Q: What is the target?

A: A DUF6572 domain-containing protein from Xanthomonadaceae, possibly just one domain. The binder is a nanobody, numbered sequentially along its chain. The structures and binding changes described are predictions, not measurements.

Q: The starting sequences are these.

Target: MSEFDLDNKHPIPDLGVIDVNSVKKDAGAELHIVIATPLQADERSLERLIRKIEAYLGYIQSDEYSRQCGTPSASTTRIVVDIHPESDRMAFELLSRSRDWVTDNGATLVVAPLDLTPLQ

Nanobody: EVQLQASGGGFVQPGGSLRLSCAASGYTFRTSGMGWFRQAPGKEREFVSAISGKSPSTTYYADSVKGRFTISRDNSKNTVYLQMNSLRAEDTATYYCAPNPLNDGLRSLESYFYWGQGTQVTVSS

Folding the sequences together gives this model.
Amino acid sequence: MSEFDLDNKHPIPDLGVIDVNSVKKDAGAELHIVIATPLQADERSLERLIRKIEAYLGYIQSDEYSRQCGTPSASTTRIVVDIHPESDRMAFELLSRSRDWVTDNGATLVVAPLDLTPLQ
Amino acid sequence: EVQLQASGGGFVQPGGSLRLSCAASGYTFRTSGMGWFRQAPGKEREFVSAISGKSPSTTYYADSVKGRFTISRDNSKNTVYLQMNSLRAEDTATYYCAPNPLNDGLRSLESYFYWGQGTQVTVSS
Repeated sequence: MSEFDLDNKHPIPDLGVIDVNSVKKDAGAELHIVIATPLQADERSLERLIRKIEAYLGYIQSDEYSRQCGTPSASTTRIVVDIHPESDRMAFELLSRSRDWVTDNGATLVVAPLDLTPLQ
Repeated sequence: EVQLQASGGGFVQPGGSLRLSCAASGYTFRTSGMGWFRQAPGKEREFVSAISGKSPSTTYYADSVKGRFTISRDNSKNTVYLQMNSLRAEDTATYYCAPNPLNDGLRSLESYFYWGQGTQVTVSS
């Protein structure tokens, strides 16, 4: 795969995987994009975010998805972006602007800022 | 992996025509807007034309190309075309295509996040 797809030091380290796939029997899936460190608004970071969403949309249209989750539906398939709350405002704006794109391609986009409350 | 392939450039005399193609490999092409931009050496990349991913589609043109260039798309081939007629020396540039899956800001460079490889258009006597 291209060198662009994998960057272990970036907040979106691997464009080629589904970070977390939580399948609900006969009810679709929650597919998580996990951004555990703050995502900046440089051109490369915004490109990686867009490409990550595209990869998820490609997966939900695959035969593999259909076999695991049954008939896909935008109302039962969620792409959840678990994102570091200190990420740049432009990343959150891009996610907000992406909702129609995700809906038009068979899922619902959910933005879920990570809860960084320390456990102790 | 999503890829964009721009092609169809070449050398042409003033008044001539070229047809550029941008083929996309990706699952969201049918709903994505697509834009053409160009960049001459020493200049910033500038908007040329765009087509929305909606039905019916909406087309956009820079003032400098209106009436001479026509953008179209063929969703069955995942391809967008730019027909360039009445070419002039000032049209000489590298032409780039880019998807706009959000279908917003289609004239604005800042609304495009990644680009295909460019294709060179040279208009010279």

Where is the site?

A: On target helices, spanning L46 to Q61 and L94 to N105.

Q: In the nanobody's CDR3, L102 rests on target R97 and W101, while Y114 lies against target E47, R51 and E54, hydrogen-bonding to E54. Does L102→Q/Y114→W favour binding or disfavour it?

A: Strongly disfavours it, in the prediction. No reliable binding mode emerges. Added polarity at 102 or bulk at 114 could be responsible.

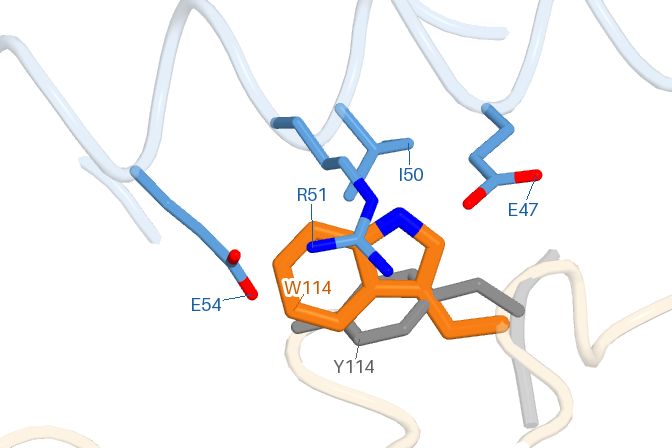
Y114→W overlaid on the earlier pose near target E47, I50, R51 and E54, with old side chain gray, new orange and target residues blue. Dashes in these pictures mark polar contacts in a single prediction; the text counts only contacts that most of the models share.

Q: Does Y114→L alone disrupt association?

A: Yes, predicted association weakens. Leucine meets target E47, I50 and R51, and binder S111 gains a hydrogen bond to target R97. Losing tyrosine's bond to E54 may outweigh that.

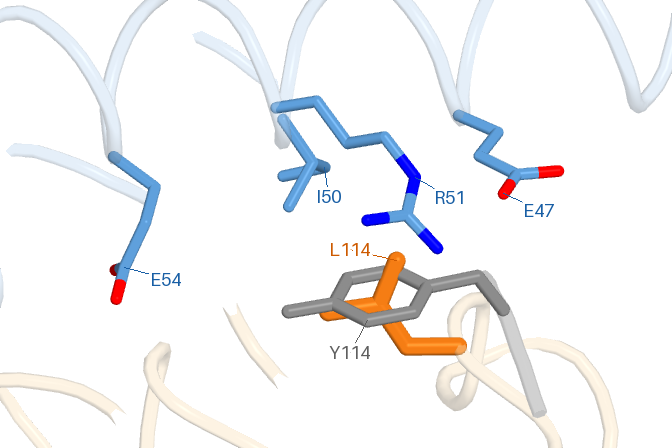
Y114→L beside target E47, I50, R51 and E54.

Q: CDR1's Y27 sits against target G58. Would Y27→N tighten or loosen the grip?

A: Tighten it, as modelled, making this the baseline. Asparagine still touches G58. Binder T28 now contacts and hydrogen-bonds to target W101, though Y114 packs less on target E54. The smaller residue may let CDR1 settle differently.

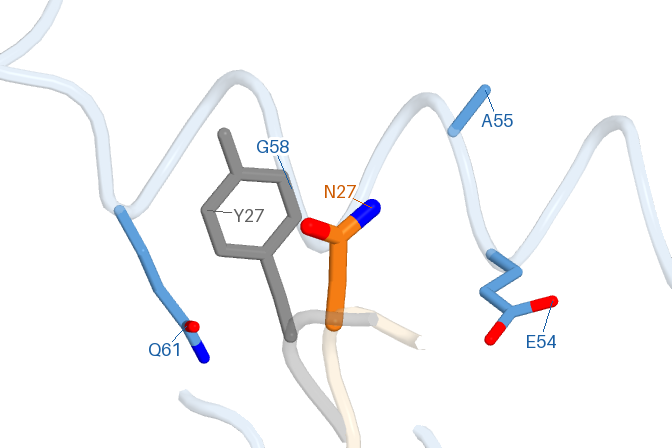
Y27→N near target E54, G58 and Q61.

Q: CDR3's F113 covers target L46, I50 and L94, and Y114 still bonds to target E54. How does F113→L/Y114→A fare?

A: Predicted binding falls sharply, with no dependable pose. Removing both rings probably strips away too much packing surface.

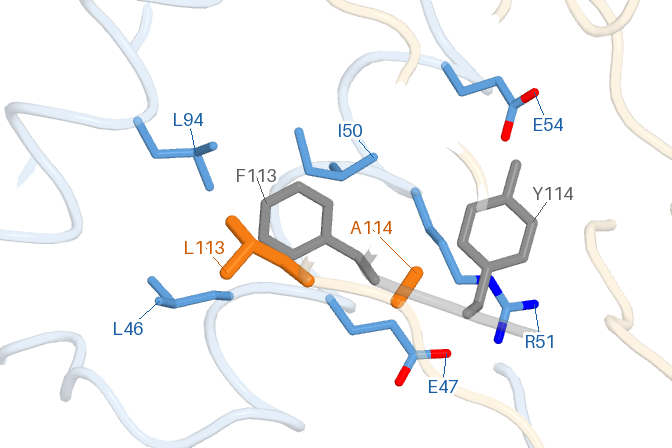
F113→L/Y114→A among target L46, I50, E54 and L94.

Q: CDR3's P101 leans on target W101. Does P101→F/F113→M disrupt association?

A: Yes, severely, by prediction. F101 adds target I50, methionine keeps F113's partners, and binder N27 bonds to target E54. But binder V2 and Y114 lose hydrogen bonds to target R51 and E54 respectively, perhaps because the loop shifts.

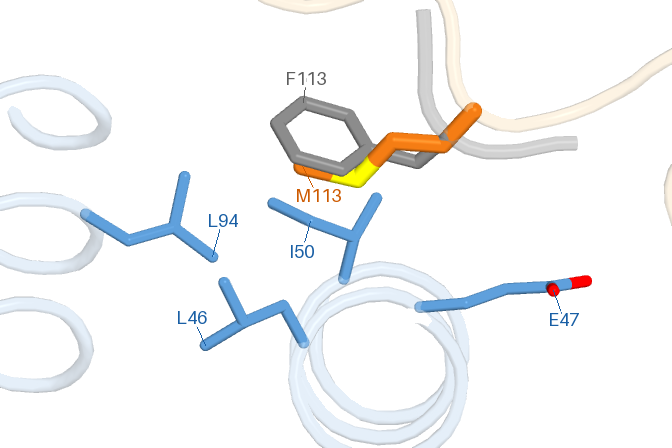
F113→M against target L46, I50 and L94.

Q: The binder's D104, in CDR3, forms a salt bridge with target R97. Would D104→V/F113→Y tighten or loosen the grip?

A: Loosen it greatly, the prediction suggests, leaving the placement uncertain. Valine cannot pair charges, and tyrosine brings a hydroxyl to a greasy patch; either could hurt.

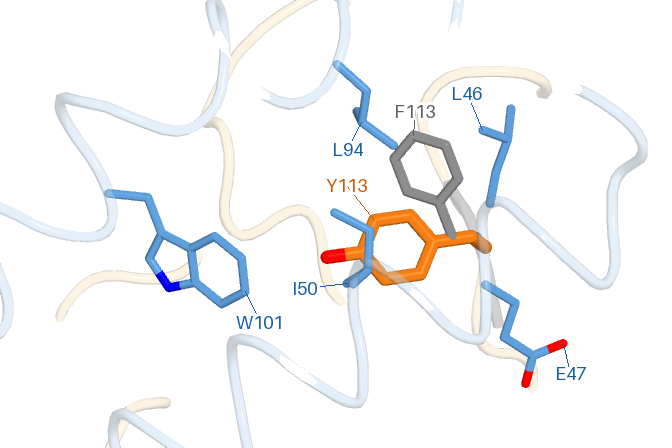
F113→Y overlaid on the earlier pose near target L46, I50 and L94.

Q: CDR1's T28 touches target L57, W101 and N105, and L102 lies on target R97 and W101. Does T28→G/L102→P favour binding?

A: It heavily disfavours predicted binding, with no credible pose. Glycine forfeits threonine's bond to W101, and proline may distort CDR3.

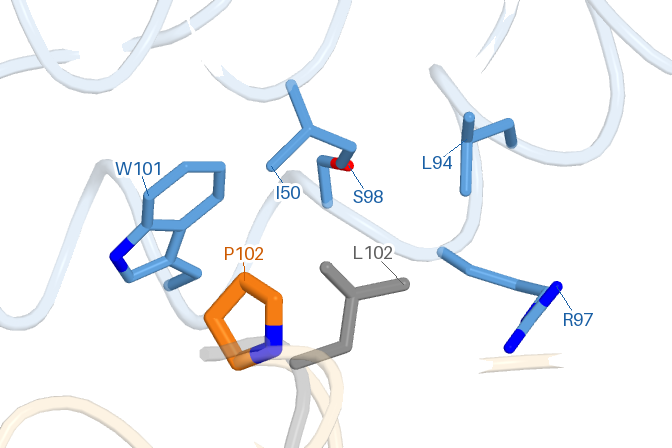
L102→P overlaid on the earlier pose near target R97 and W101.

Q: Does P101→Y/Y114→W, at the contacts with target W101 and E54, disrupt association?

A: Yes, computed association drops steeply, and no convincing arrangement appears. Larger rings may crowd the interface, though their effects are inseparable.

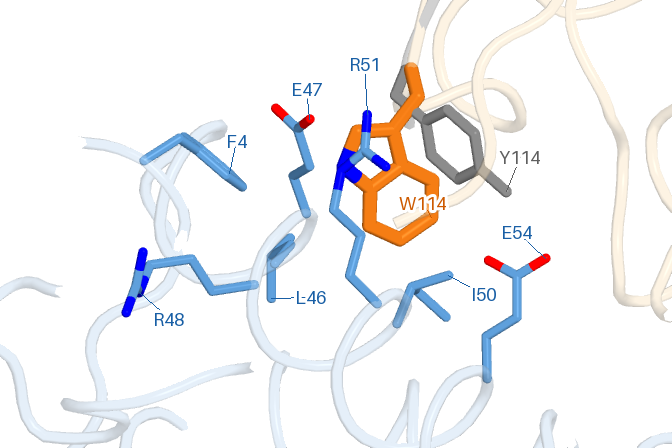
Y114→W overlaid on the earlier pose near target E47, I50, R51 and E54.

Q: Would P101→R/F113→I, facing target W101 and the L46 patch, tighten or loosen the grip?

A: Loosen it markedly, as computed, with no trustworthy pose. Arginine sacrifices proline's compact rigidity, and isoleucine may cover the patch poorly.

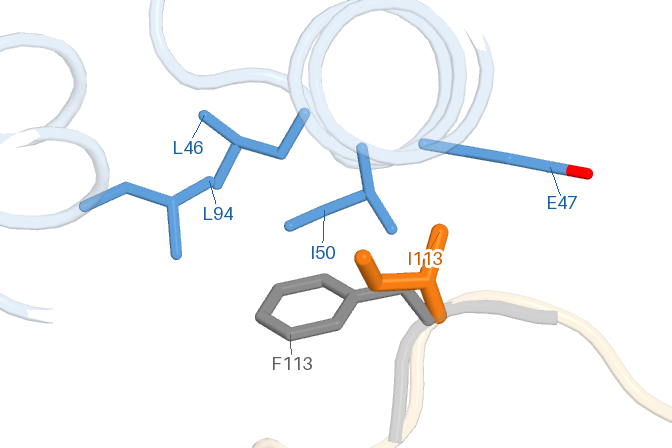
F113→I overlaid on the earlier pose near target L46, I50 and L94.

Q: CDR1's G26 only grazes target E54, to which Y114 bonds. Does G26→Y/Y114→L favour binding or disfavour it?

A: Favours it, by prediction, and both substitutions join the baseline. Y26 lies against E54, binder N27 and T28 hydrogen-bond to it, and L114 meets target E47, I50 and R51. Y114→L fared worse alone on the starting design, so CDR1 plausibly compensates by taking over E54.

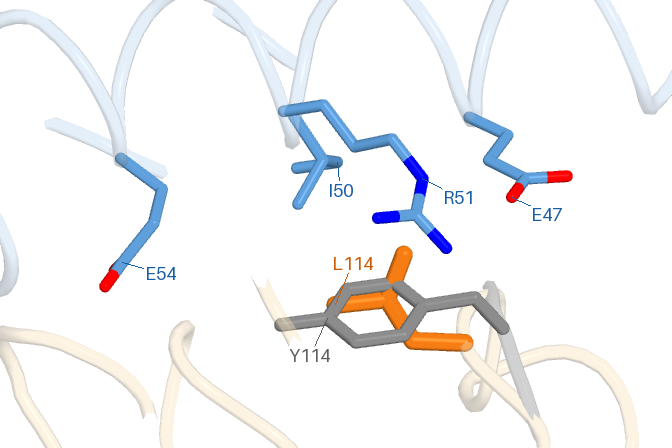
Y114→L beside target E47, I50, R51 and E54.

Q: N27 now bonds to target E54 and touches target G58; L102 remains on target R97 and W101. Does N27→Y/L102→F disrupt association?

A: No, predicted association is promoted, and this mutant becomes the baseline. Y27 retains a backbone bond to E54 and packs against it and G58. F102 trades W101 for target I50, L94 and S98, keeping R97. Its ring may fill the space between helices better, though neither substitution is isolated.

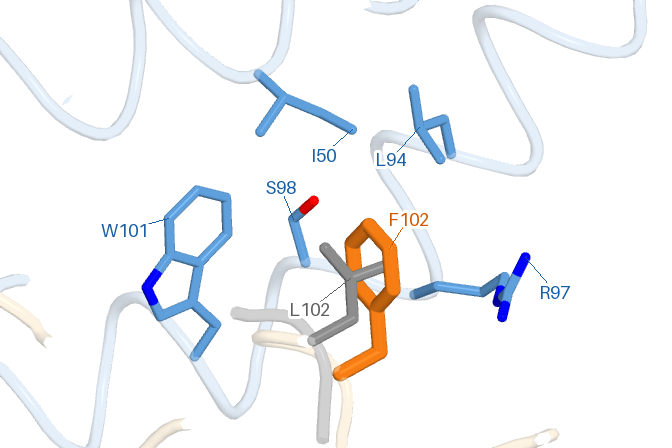
L102→F among target I50, L94, R97, S98 and W101.

Q: CDR2's P56 has no lasting target contact. Would P56→G tighten or loosen the grip?

A: Neither, likely: predicted binding is about the same. Glycine also stays clear of the target, and the baseline stands.

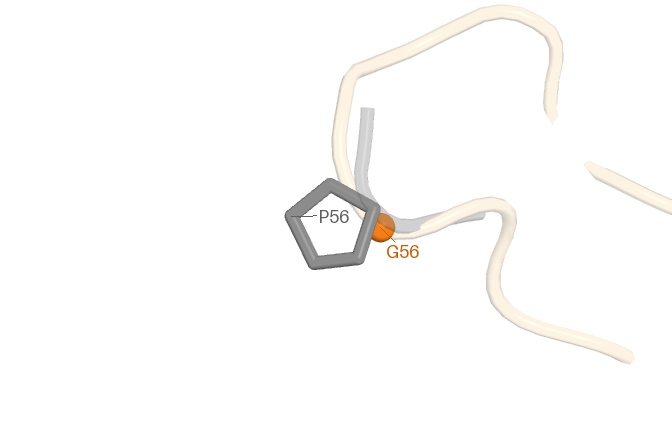
P56→G, with no target residue close enough to draw.

Q: T28 now hydrogen-bonds to target E54 and W101 and nestles against target L57 and N105. Does T28→R favour binding or disfavour it?

A: Greatly disfavours it, as modelled. Arginine makes no stable contact, and binder Y27 and T31 lose their bonds to target E54 and N105 respectively. It is probably too long for threonine's niche.

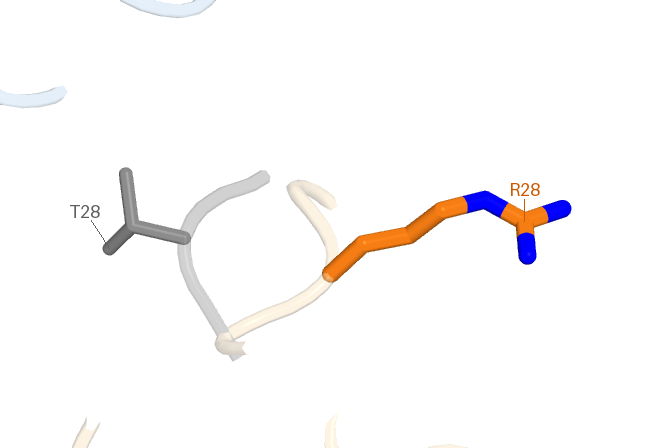
T28→R with the old binder overlaid on the new pose and no target residue close enough to draw.

Q: In CDR3, R107 makes no consistent target contact, and S111 hydrogen-bonds to target R97. Does R107→E/S111→Y disrupt association?

A: No, predicted association is essentially unaffected, so the baseline stays. E107 remains unengaged. Y111 bonds to and lies against R97, while binder V2 slips off target E54, possibly offsetting that.

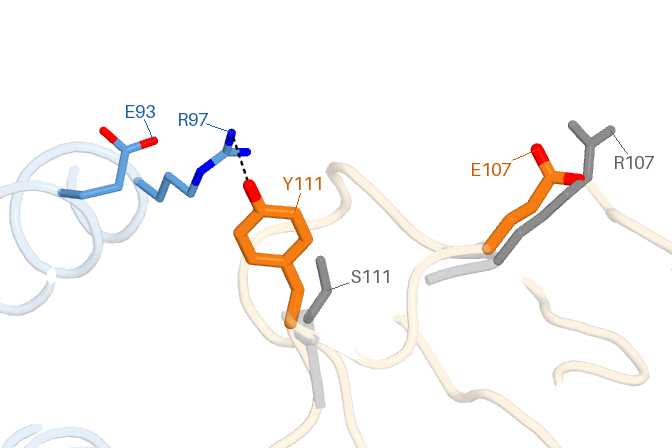
R107→E/S111→Y near target E93 and R97.

Q: Y27 lies on target E54 and G58, and F102 between the helices. Would Y27→N/F102→G tighten or loosen the grip?

A: Loosen it considerably, by prediction. N27 keeps those partners, but G102 merely brushes target R97 and W101. Since asparagine served earlier, losing the ring at 102 is the likelier cause.

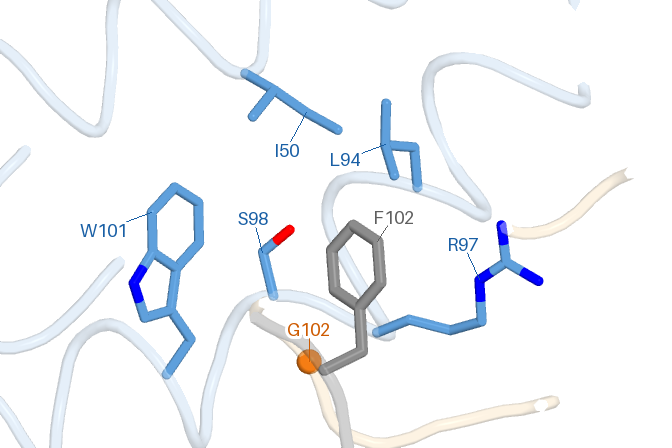
F102→G near target I50, L94, R97, S98 and W101.

Q: Which design is best overall?

A: The one carrying G26→Y/L102→F/Y114→L, with Y27 restored. Its predicted binding is far better than the start's, and its interface is confidently modelled.

Its sequence: EVQLQASGGGFVQPGGSLRLSCAASYYTFRTSGMGWFRQAPGKEREFVSAISGKSPSTTYYADSVKGRFTISRDNSKNTVYLQMNSLRAEDTATYYCAPNPFNDGLRSLESYFLWGQGTQVTVSS

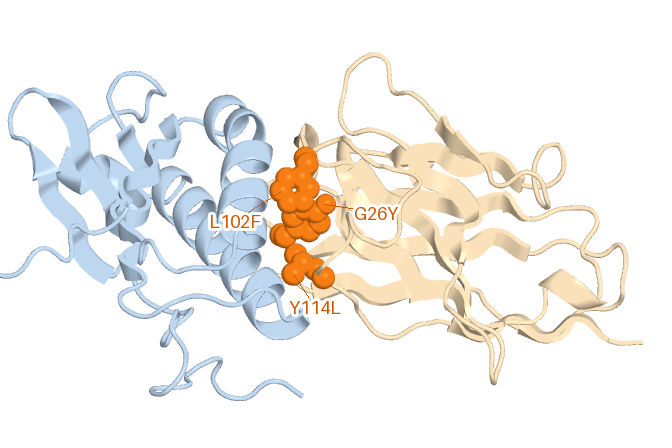
The whole complex, target pale blue and binder pale orange, with side chains differing from the start as orange spheres.

Q: What does this target want from a binder?

A: The predictions favour phenylalanines at binder 102 and 113 over target I50 and L94, and compact P101 against target W101. They favour CDR1 gathered around target E54, with tyrosine at 26, tyrosine or asparagine at 27, and small, polar T28 also bonding to target W101. Leucine suits 114 when CDR1 holds E54. The best design also keeps binder D104 paired with target R97 and T31 bonded to target N105, while 56, 107 and 111 appear tolerant.

They argue against arginine at 28. Mutants that replace P101 or F113, remove the charge at binder 104, put tryptophan at 114, or put glutamine, proline or glycine at 102 also fare poorly, though each of that evidence's substitutions comes paired with another.